# Nanobody binding to a DUF2188 protein

The target is a DUF2188 domain-containing protein from Phenylobacterium. The nanobody's site covers several beta strands and adjoining loops, mixing hydrophobic and charged side chains.

Target sequence: MSDSLPTSERSARYQLAFLTDEWEWEADLVAPGPDQARAAARQALLDLVRKEKPALACVTLLEGAVKVGVWDWVQEQAVWTPL

Starting nanobody: EVQLVESGGGLVQPGRSLTLSCAASGFAVEDSYTGWYRQAPGKQRELVAAISRYQIIYADSVKGRFTISRDNAKNSIYLQMNSLRPEDTALYYCAAYPPLRTKRYWGQGTQVTVSS

Backbone model:
Amino acid sequence: MSDSLPTSERSARYQLAFLTDEWEWEADLVAPGPDQARAAARQALLDLVRKEKPALACVTLLEGAVKVGVWDWVQEQAVWTPL
Amino acid sequence: EVQLVESGGGLVQPGRSLTLSCAASGFAVEDSYTGWYRQAPGKQRELVAAISRYQIIYADSVKGRFTISRDNAKNSIYLQMNSLRPEDTALYYCAAYPPLRTKRYWGQGTQVTVSS
Repeated sequence: MSDSLPTSERSARYQLAFLTDEWEWEADLVAPGPDQARAAARQALLDLVRKEKPALACVTLLEGAVKVGVWDWVQEQAVWTPL
Repeated sequence: EVQLVESGGGLVQPGRSLTLSCAASGFAVEDSYTGWYRQAPGKQRELVAAISRYQIIYADSVKGRFTISRDNAKNSIYLQMNSLRPEDTALYYCAAYPPLRTKRYWGQGTQVTVSS
């Protein structure tokens, strides 16, 4: 059995970039891999929408300098667009 | 570099119409969250209308009167403002958030004054 760590674990961190109609900000995200990071980004969008009920919301997932994709809140659904 | 240049503001009488334009450079408007904000004296800046790949959004106060549109070939967005009221008086800003830049950009604004 291989003991090597997943590649995403070795990149140390992801970041989330939040946008609403009123504000924008970034936060660090610790996740064991890209699938878990994408799922965590989706949950962050859902939490943002529930808490603030913004007119416009999206969460962009970053891995280092790479913009991986964006979760949009569209018609009460989270929609993923790879970048 | 990213630039947003608004135009089309002016002084108009209540009930009249005005079209605002925003010419964008440095990113594609079709791949961005773009929109119009306004700020009246002594008030906070507020969203008027936004357009993204998936949807168009309007503030309740302008629904039915204002229309946002996008021309991808000209890399521009527009705000058609009908049935203007004195409370629409504000400095109108074009704004864009291209996801590839994870940063919101603003134009310098164009003044709209609705007065008798």

Nothing here is measured in a laboratory; every structure and outcome is computed. Numbering runs sequentially along each chain, not by an antibody scheme. All replacements are in the nanobody, and each design is built on and compared with the baseline, the best sequence so far.

## CDR1 and the neighboring loops

Problem: What follows from changing tyrosines 33 and 97 to tryptophan, threonine 102 to glutamate and arginine 104 to isoleucine?

Solution: The design ranks far worse. In the baseline, both tyrosines touch target Leu19, binder Thr102 meets target Ala17, Thr60 and Lys67, and binder Arg104 hydrogen-bonds to the target backbone. The variant has no reliable pose, and no replacement can be singled out.

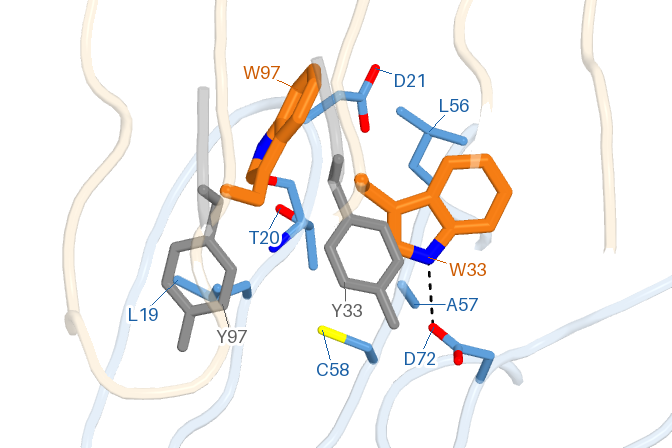
Tyrosines 33 and 97 to tryptophan near target Leu19 and Asp72, with old side chains gray, new ones orange and target residues blue. Only one of the repeated predictions is pictured each time, with dashes for its possible hydrogen bonds; a bond that most other predictions lack is treated as absent in the text.

Problem: How does the nanobody fare with isoleucine 57 to phenylalanine, tyrosine 97 to glutamate, proline 99 to methionine and leucine 100 to phenylalanine?

Solution: Predicted affinity decreases sharply. The original residues cover target Ala55, Leu56, Leu19 and Leu83. Added bulk or charge may disturb these nonpolar contacts, but the new arrangement is too uncertain to tell.

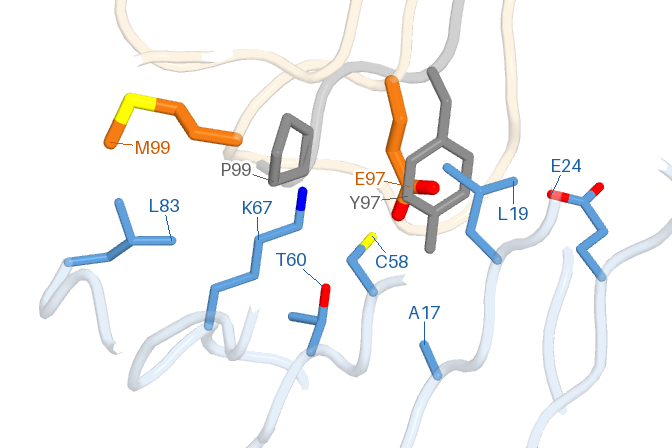
Tyrosine 97 to glutamate and proline 99 to methionine, near target Leu19 and Leu83.

Problem: What about tyrosine 33 to histidine, arginine 53 to lysine, tyrosine 54 to leucine and threonine 102 to valine?

Solution: The set is predicted to be strongly deleterious. Binder Arg53 only grazes the target, whereas the tyrosines hydrogen-bond to target Asp72 and Thr81. With no dependable pose for the variant, the cause stays unresolved.

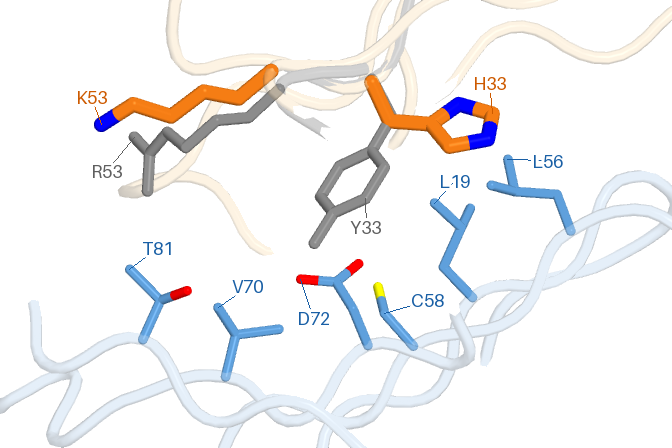
Tyrosine 33 to histidine and arginine 53 to lysine, overlaid on the baseline pose near target Asp72 and Thr81.

Problem: What does tyrosine 33 to isoleucine, in CDR1, do alone?

Solution: It is predicted to impair binding severely. The tyrosine lies against target Leu19, Leu56 and Cys58 and hydrogen-bonds to target Asp72, while the variant cannot be placed confidently. Isoleucine lacks both ring and hydroxyl, suggesting that hydrophobicity alone is insufficient.

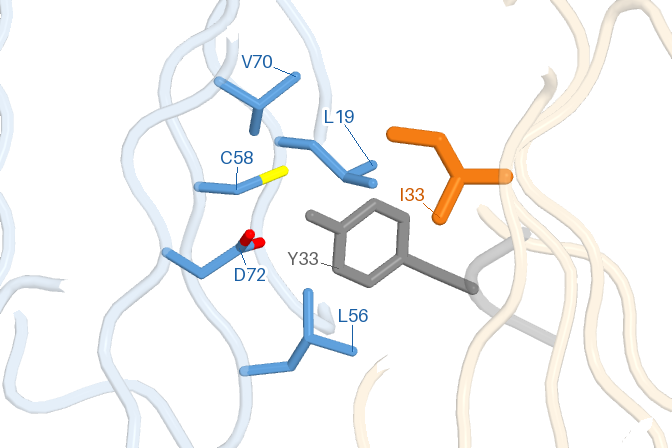
Tyrosine 33 to isoleucine, among target Leu19, Leu56, Cys58 and Asp72.

## Around target Asp72

Problem: In CDR2, what is the effect of tyrosine 54 to glutamine?

Solution: This design ranks better and becomes the baseline. Glutamine keeps the packing against target Asp72 and Val74 and the hydrogen bond to target Thr81, giving up target Val79. A slimmer side chain may fit these strands more easily than a ring.

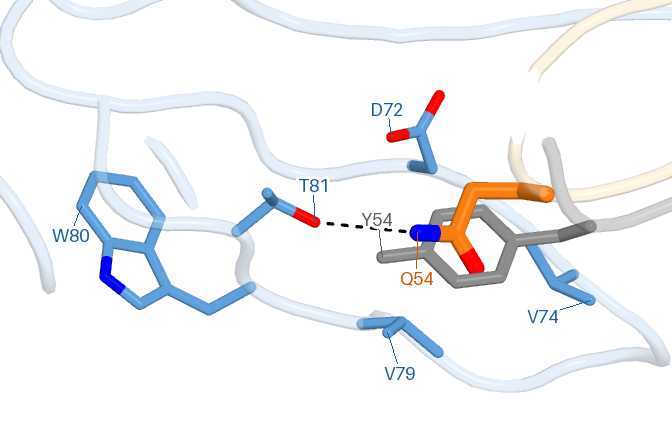
Tyrosine 54 to glutamine, beside target Asp72, Val74, Val79 and Thr81.

Problem: How does glutamine 54 to leucine compare?

Solution: The replacement is predicted to be neutral, so glutamine stays. Leucine still meets target Asp72 and Val74 but cannot hydrogen-bond to target Thr81, which suggests that bond is dispensable.

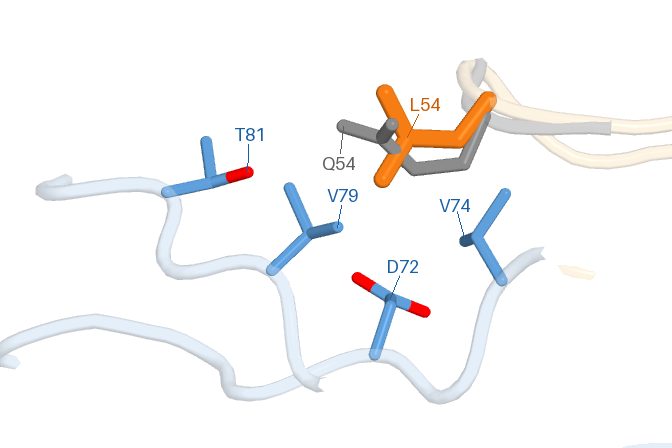
Glutamine 54 to leucine, beside target Asp72, Val74 and Thr81.

Problem: What happens with tyrosine 33 to aspartate?

Solution: Predicted affinity decreases greatly, and no trustworthy pose emerges. Aspartate removes the ring that covers target Leu19 and Cys58, and its charge probably repels target Asp72, the tyrosine's hydrogen-bond partner.

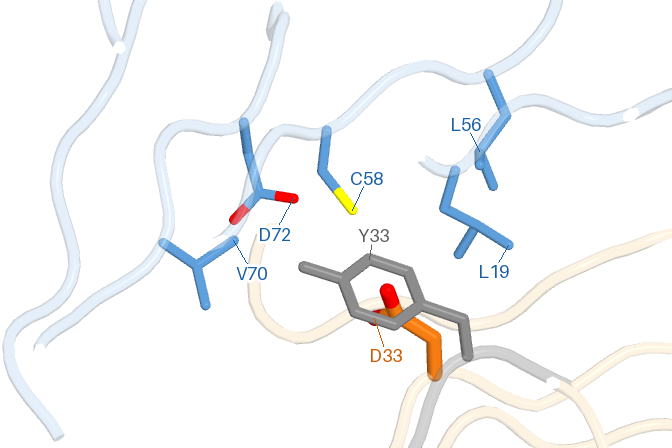
Tyrosine 33 to aspartate, near target Leu19, Cys58 and Asp72.

Problem: What results from tyrosine 33 to isoleucine, glutamine 55 to tryptophan, proline 98 to tyrosine and arginine 101 to tryptophan?

Solution: The combination ranks far worse. Binder Ile33 retains only target Leu19. Binder Trp55 trades a backbone hydrogen bond with target Trp73 for a bond to target Asp72, binder Tyr98 settles against target Lys67, and position 101 loses its backbone bond to that lysine. The new contacts apparently cannot offset Ile33, already deleterious alone.

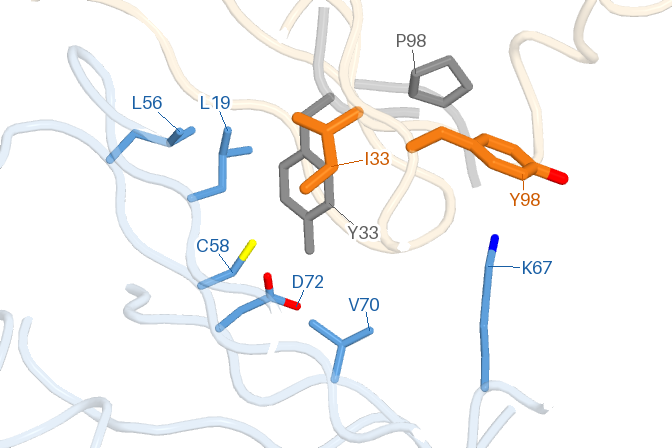
Tyrosine 33 to isoleucine and proline 98 to tyrosine, near target Leu19, Lys67 and Asp72.

## The CDR3 and CDR2 surfaces

Problem: How does leucine 100 to alanine, in CDR3, affect the ranking?

Solution: It ranks about the same, and leucine is kept. In this baseline either residue only brushes target Lys67, so shortening the side chain seems to cost little.

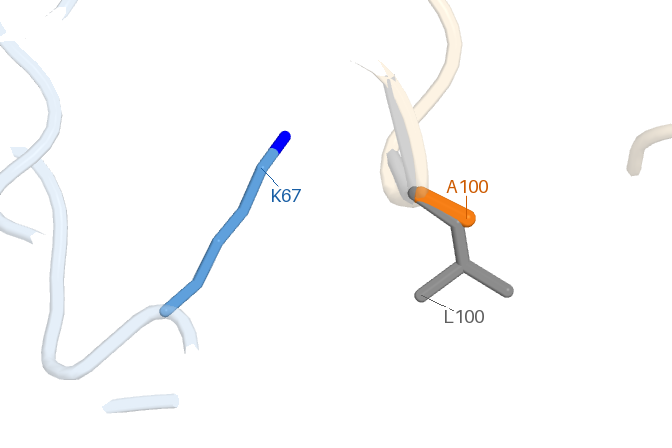
Leucine 100 to alanine, next to target Lys67.

Problem: What does alanine 50 to isoleucine do in CDR2?

Solution: It is predicted to improve binding and joins the baseline. Alanine scarcely reaches target Leu56, whereas isoleucine rests against both that leucine and target Asp21. The larger, branched side chain probably fills spare room between two target loops.

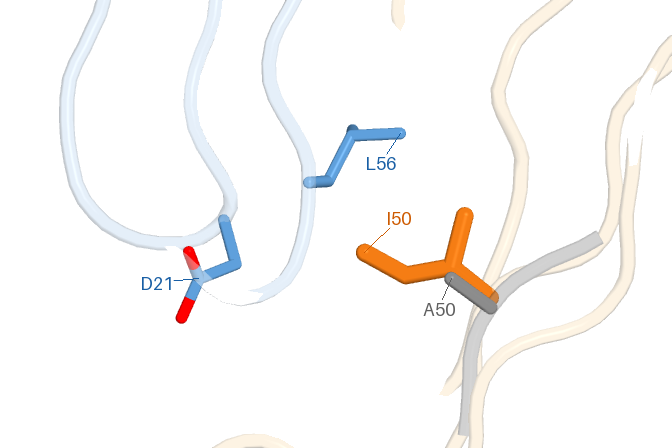
Alanine 50 to isoleucine, with target Asp21 and Leu56.

Problem: How does proline 99 to phenylalanine fare in CDR3?

Solution: Predicted affinity is essentially unchanged, so proline remains. The phenylalanine reaches target Val70 and Leu83, and the backbone bond to target Lys67 shifts from binder position 99 to 100. Binder Ile50, Gln54 and Ile57 each lose some packing, perhaps cancelling the gain.

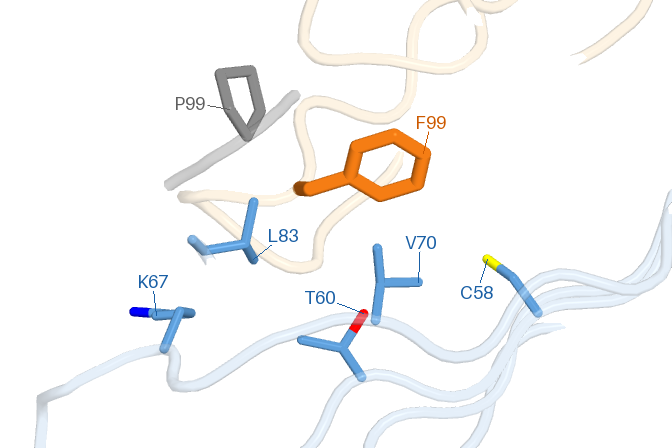
Proline 99 to phenylalanine, near target Lys67, Val70 and Leu83.

Problem: With binder Ile50 present, what does glutamine 54 to leucine do?

Solution: Again it is predicted to be neutral and is not adopted. Packing against target Asp72 and Val74 persists, while the hydrogen bond to target Thr81 disappears.

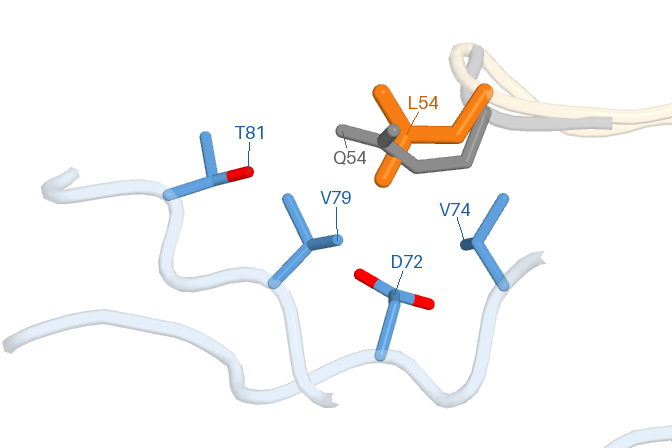
Glutamine 54 to leucine, with target Asp72, Val74 and Thr81.

## Around target Leu19 and Glu24

Problem: What is the effect of tyrosine 97 to asparagine, in CDR3?

Solution: The design ranks far worse. Tyrosine spans target Leu19 and Glu24, but asparagine touches only the leucine. Hydrogen bonds from binder Arg101 to target Lys67 and from binder Arg104 to target Trp23 also vanish, so the ring may brace the whole loop.

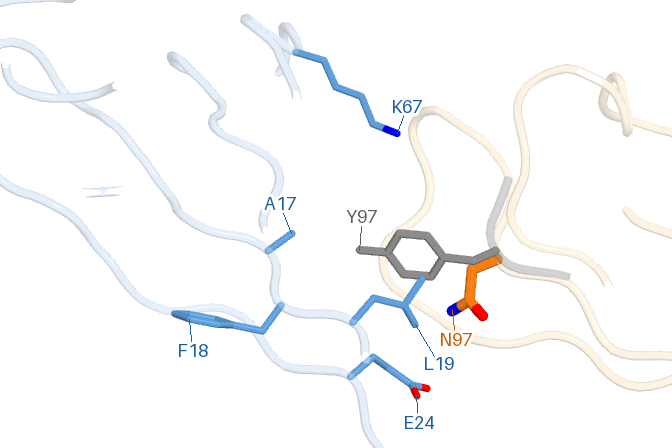
Tyrosine 97 to asparagine, near target Leu19, Glu24 and Lys67.

Problem: What about arginine 104 to lysine, in the same loop?

Solution: This is predicted to be highly deleterious. Arginine hydrogen-bonds to the backbone of target Thr20, Asp21 and Trp23 and forms a salt bridge with target Glu24. Lysine keeps the bridge and touches target Leu19 but loses those backbone bonds. Charge alone apparently cannot replace arginine's forked group of hydrogen-bond donors.

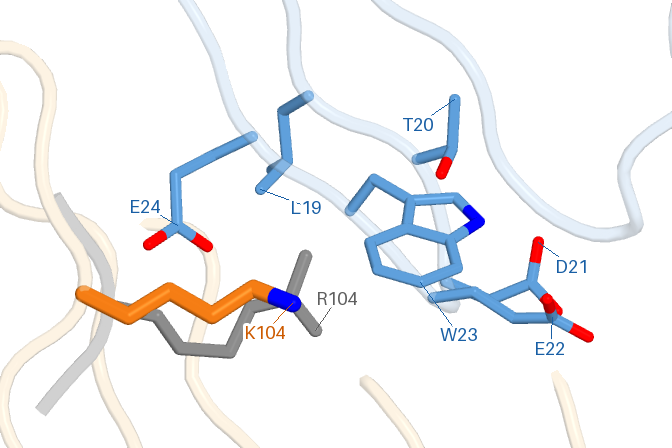
Arginine 104 to lysine, beside target Thr20, Asp21, Trp23 and Glu24.

## Across the target's strands

Problem: What follows from tyrosine 33 to arginine, leucine 100 to tyrosine, arginine 101 to tryptophan and lysine 103 to tyrosine?

Solution: Predicted affinity decreases steeply, and the pose is uncertain. In the baseline, binder Leu100 and Lys103 hardly meet the target, and binder Arg101 bonds through its backbone. Losing the tyrosine's packing and its bond to target Asp72 is a plausible cause, though this design does not isolate it.

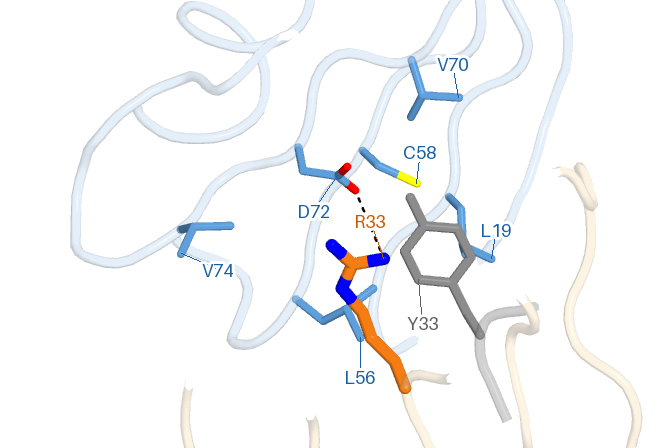
Tyrosine 33 to arginine, among target Leu19, Leu56, Cys58 and Asp72.

Problem: What follows from glutamate 30 to aspartate, glutamine 54 to leucine, proline 99 to phenylalanine and arginine 101 to leucine?

Solution: The set is predicted to be beneficial and becomes the baseline. Binder Leu54 loses the bond to target Thr81 but reaches target Val79, and binder Phe99 covers target Val70 and Leu83. Positions 99 and 101 give up their backbone bonds to target Lys67, while binder Leu100 gains one and meets target Leu83. Position 30, in CDR1, makes no lasting contact either way. Broader nonpolar packing may help, but Leu54 and Phe99 are each neutral alone, so no single replacement earns the credit.

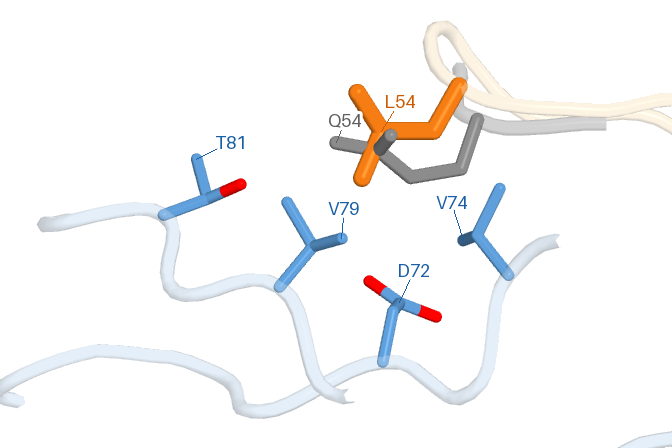
Glutamine 54 to leucine, near target Asp72, Val74 and Val79.

## The whole interface

This last design is the best overall and ranks far better than the start, with a confidently modelled interface. It carries Asp30, Ile50, Leu54, Phe99 and Leu101.

Final nanobody: EVQLVESGGGLVQPGRSLTLSCAASGFAVDDSYTGWYRQAPGKQRELVAIISRLQIIYADSVKGRFTISRDNAKNSIYLQMNSLRPEDTALYYCAAYPFLLTKRYWGQGTQVTVSS

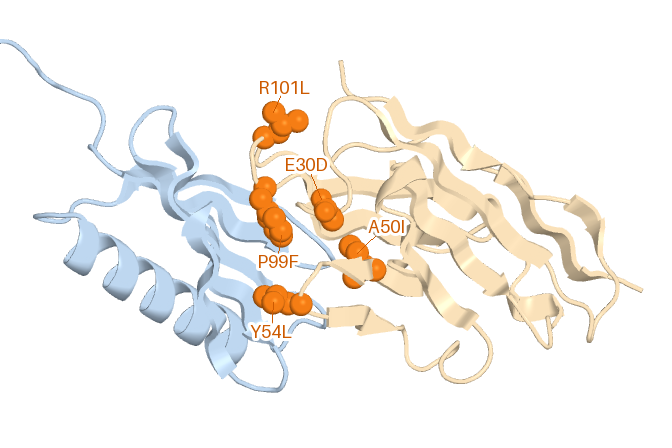
The final complex, with the target pale blue, the nanobody pale orange and side chains differing from the start as orange spheres.

The predictions favor three binder anchors: Tyr33, with its ring on the hydrophobic patch around target Leu19 and its hydrogen bond to target Asp72; Tyr97, also against target Leu19; and Arg104, bonded to the backbone around target Asp21.

Around these, they favor isoleucine over alanine at binder position 50, facing target Leu56, and a medium-sized glutamine or leucine at position 54. Phenylalanine at 99 is accommodated by target Val70 and Leu83, though it ranks better only in combination. The predictions argue against an aliphatic or acidic residue at 33, a short polar one at 97, and even the conservative lysine at 104.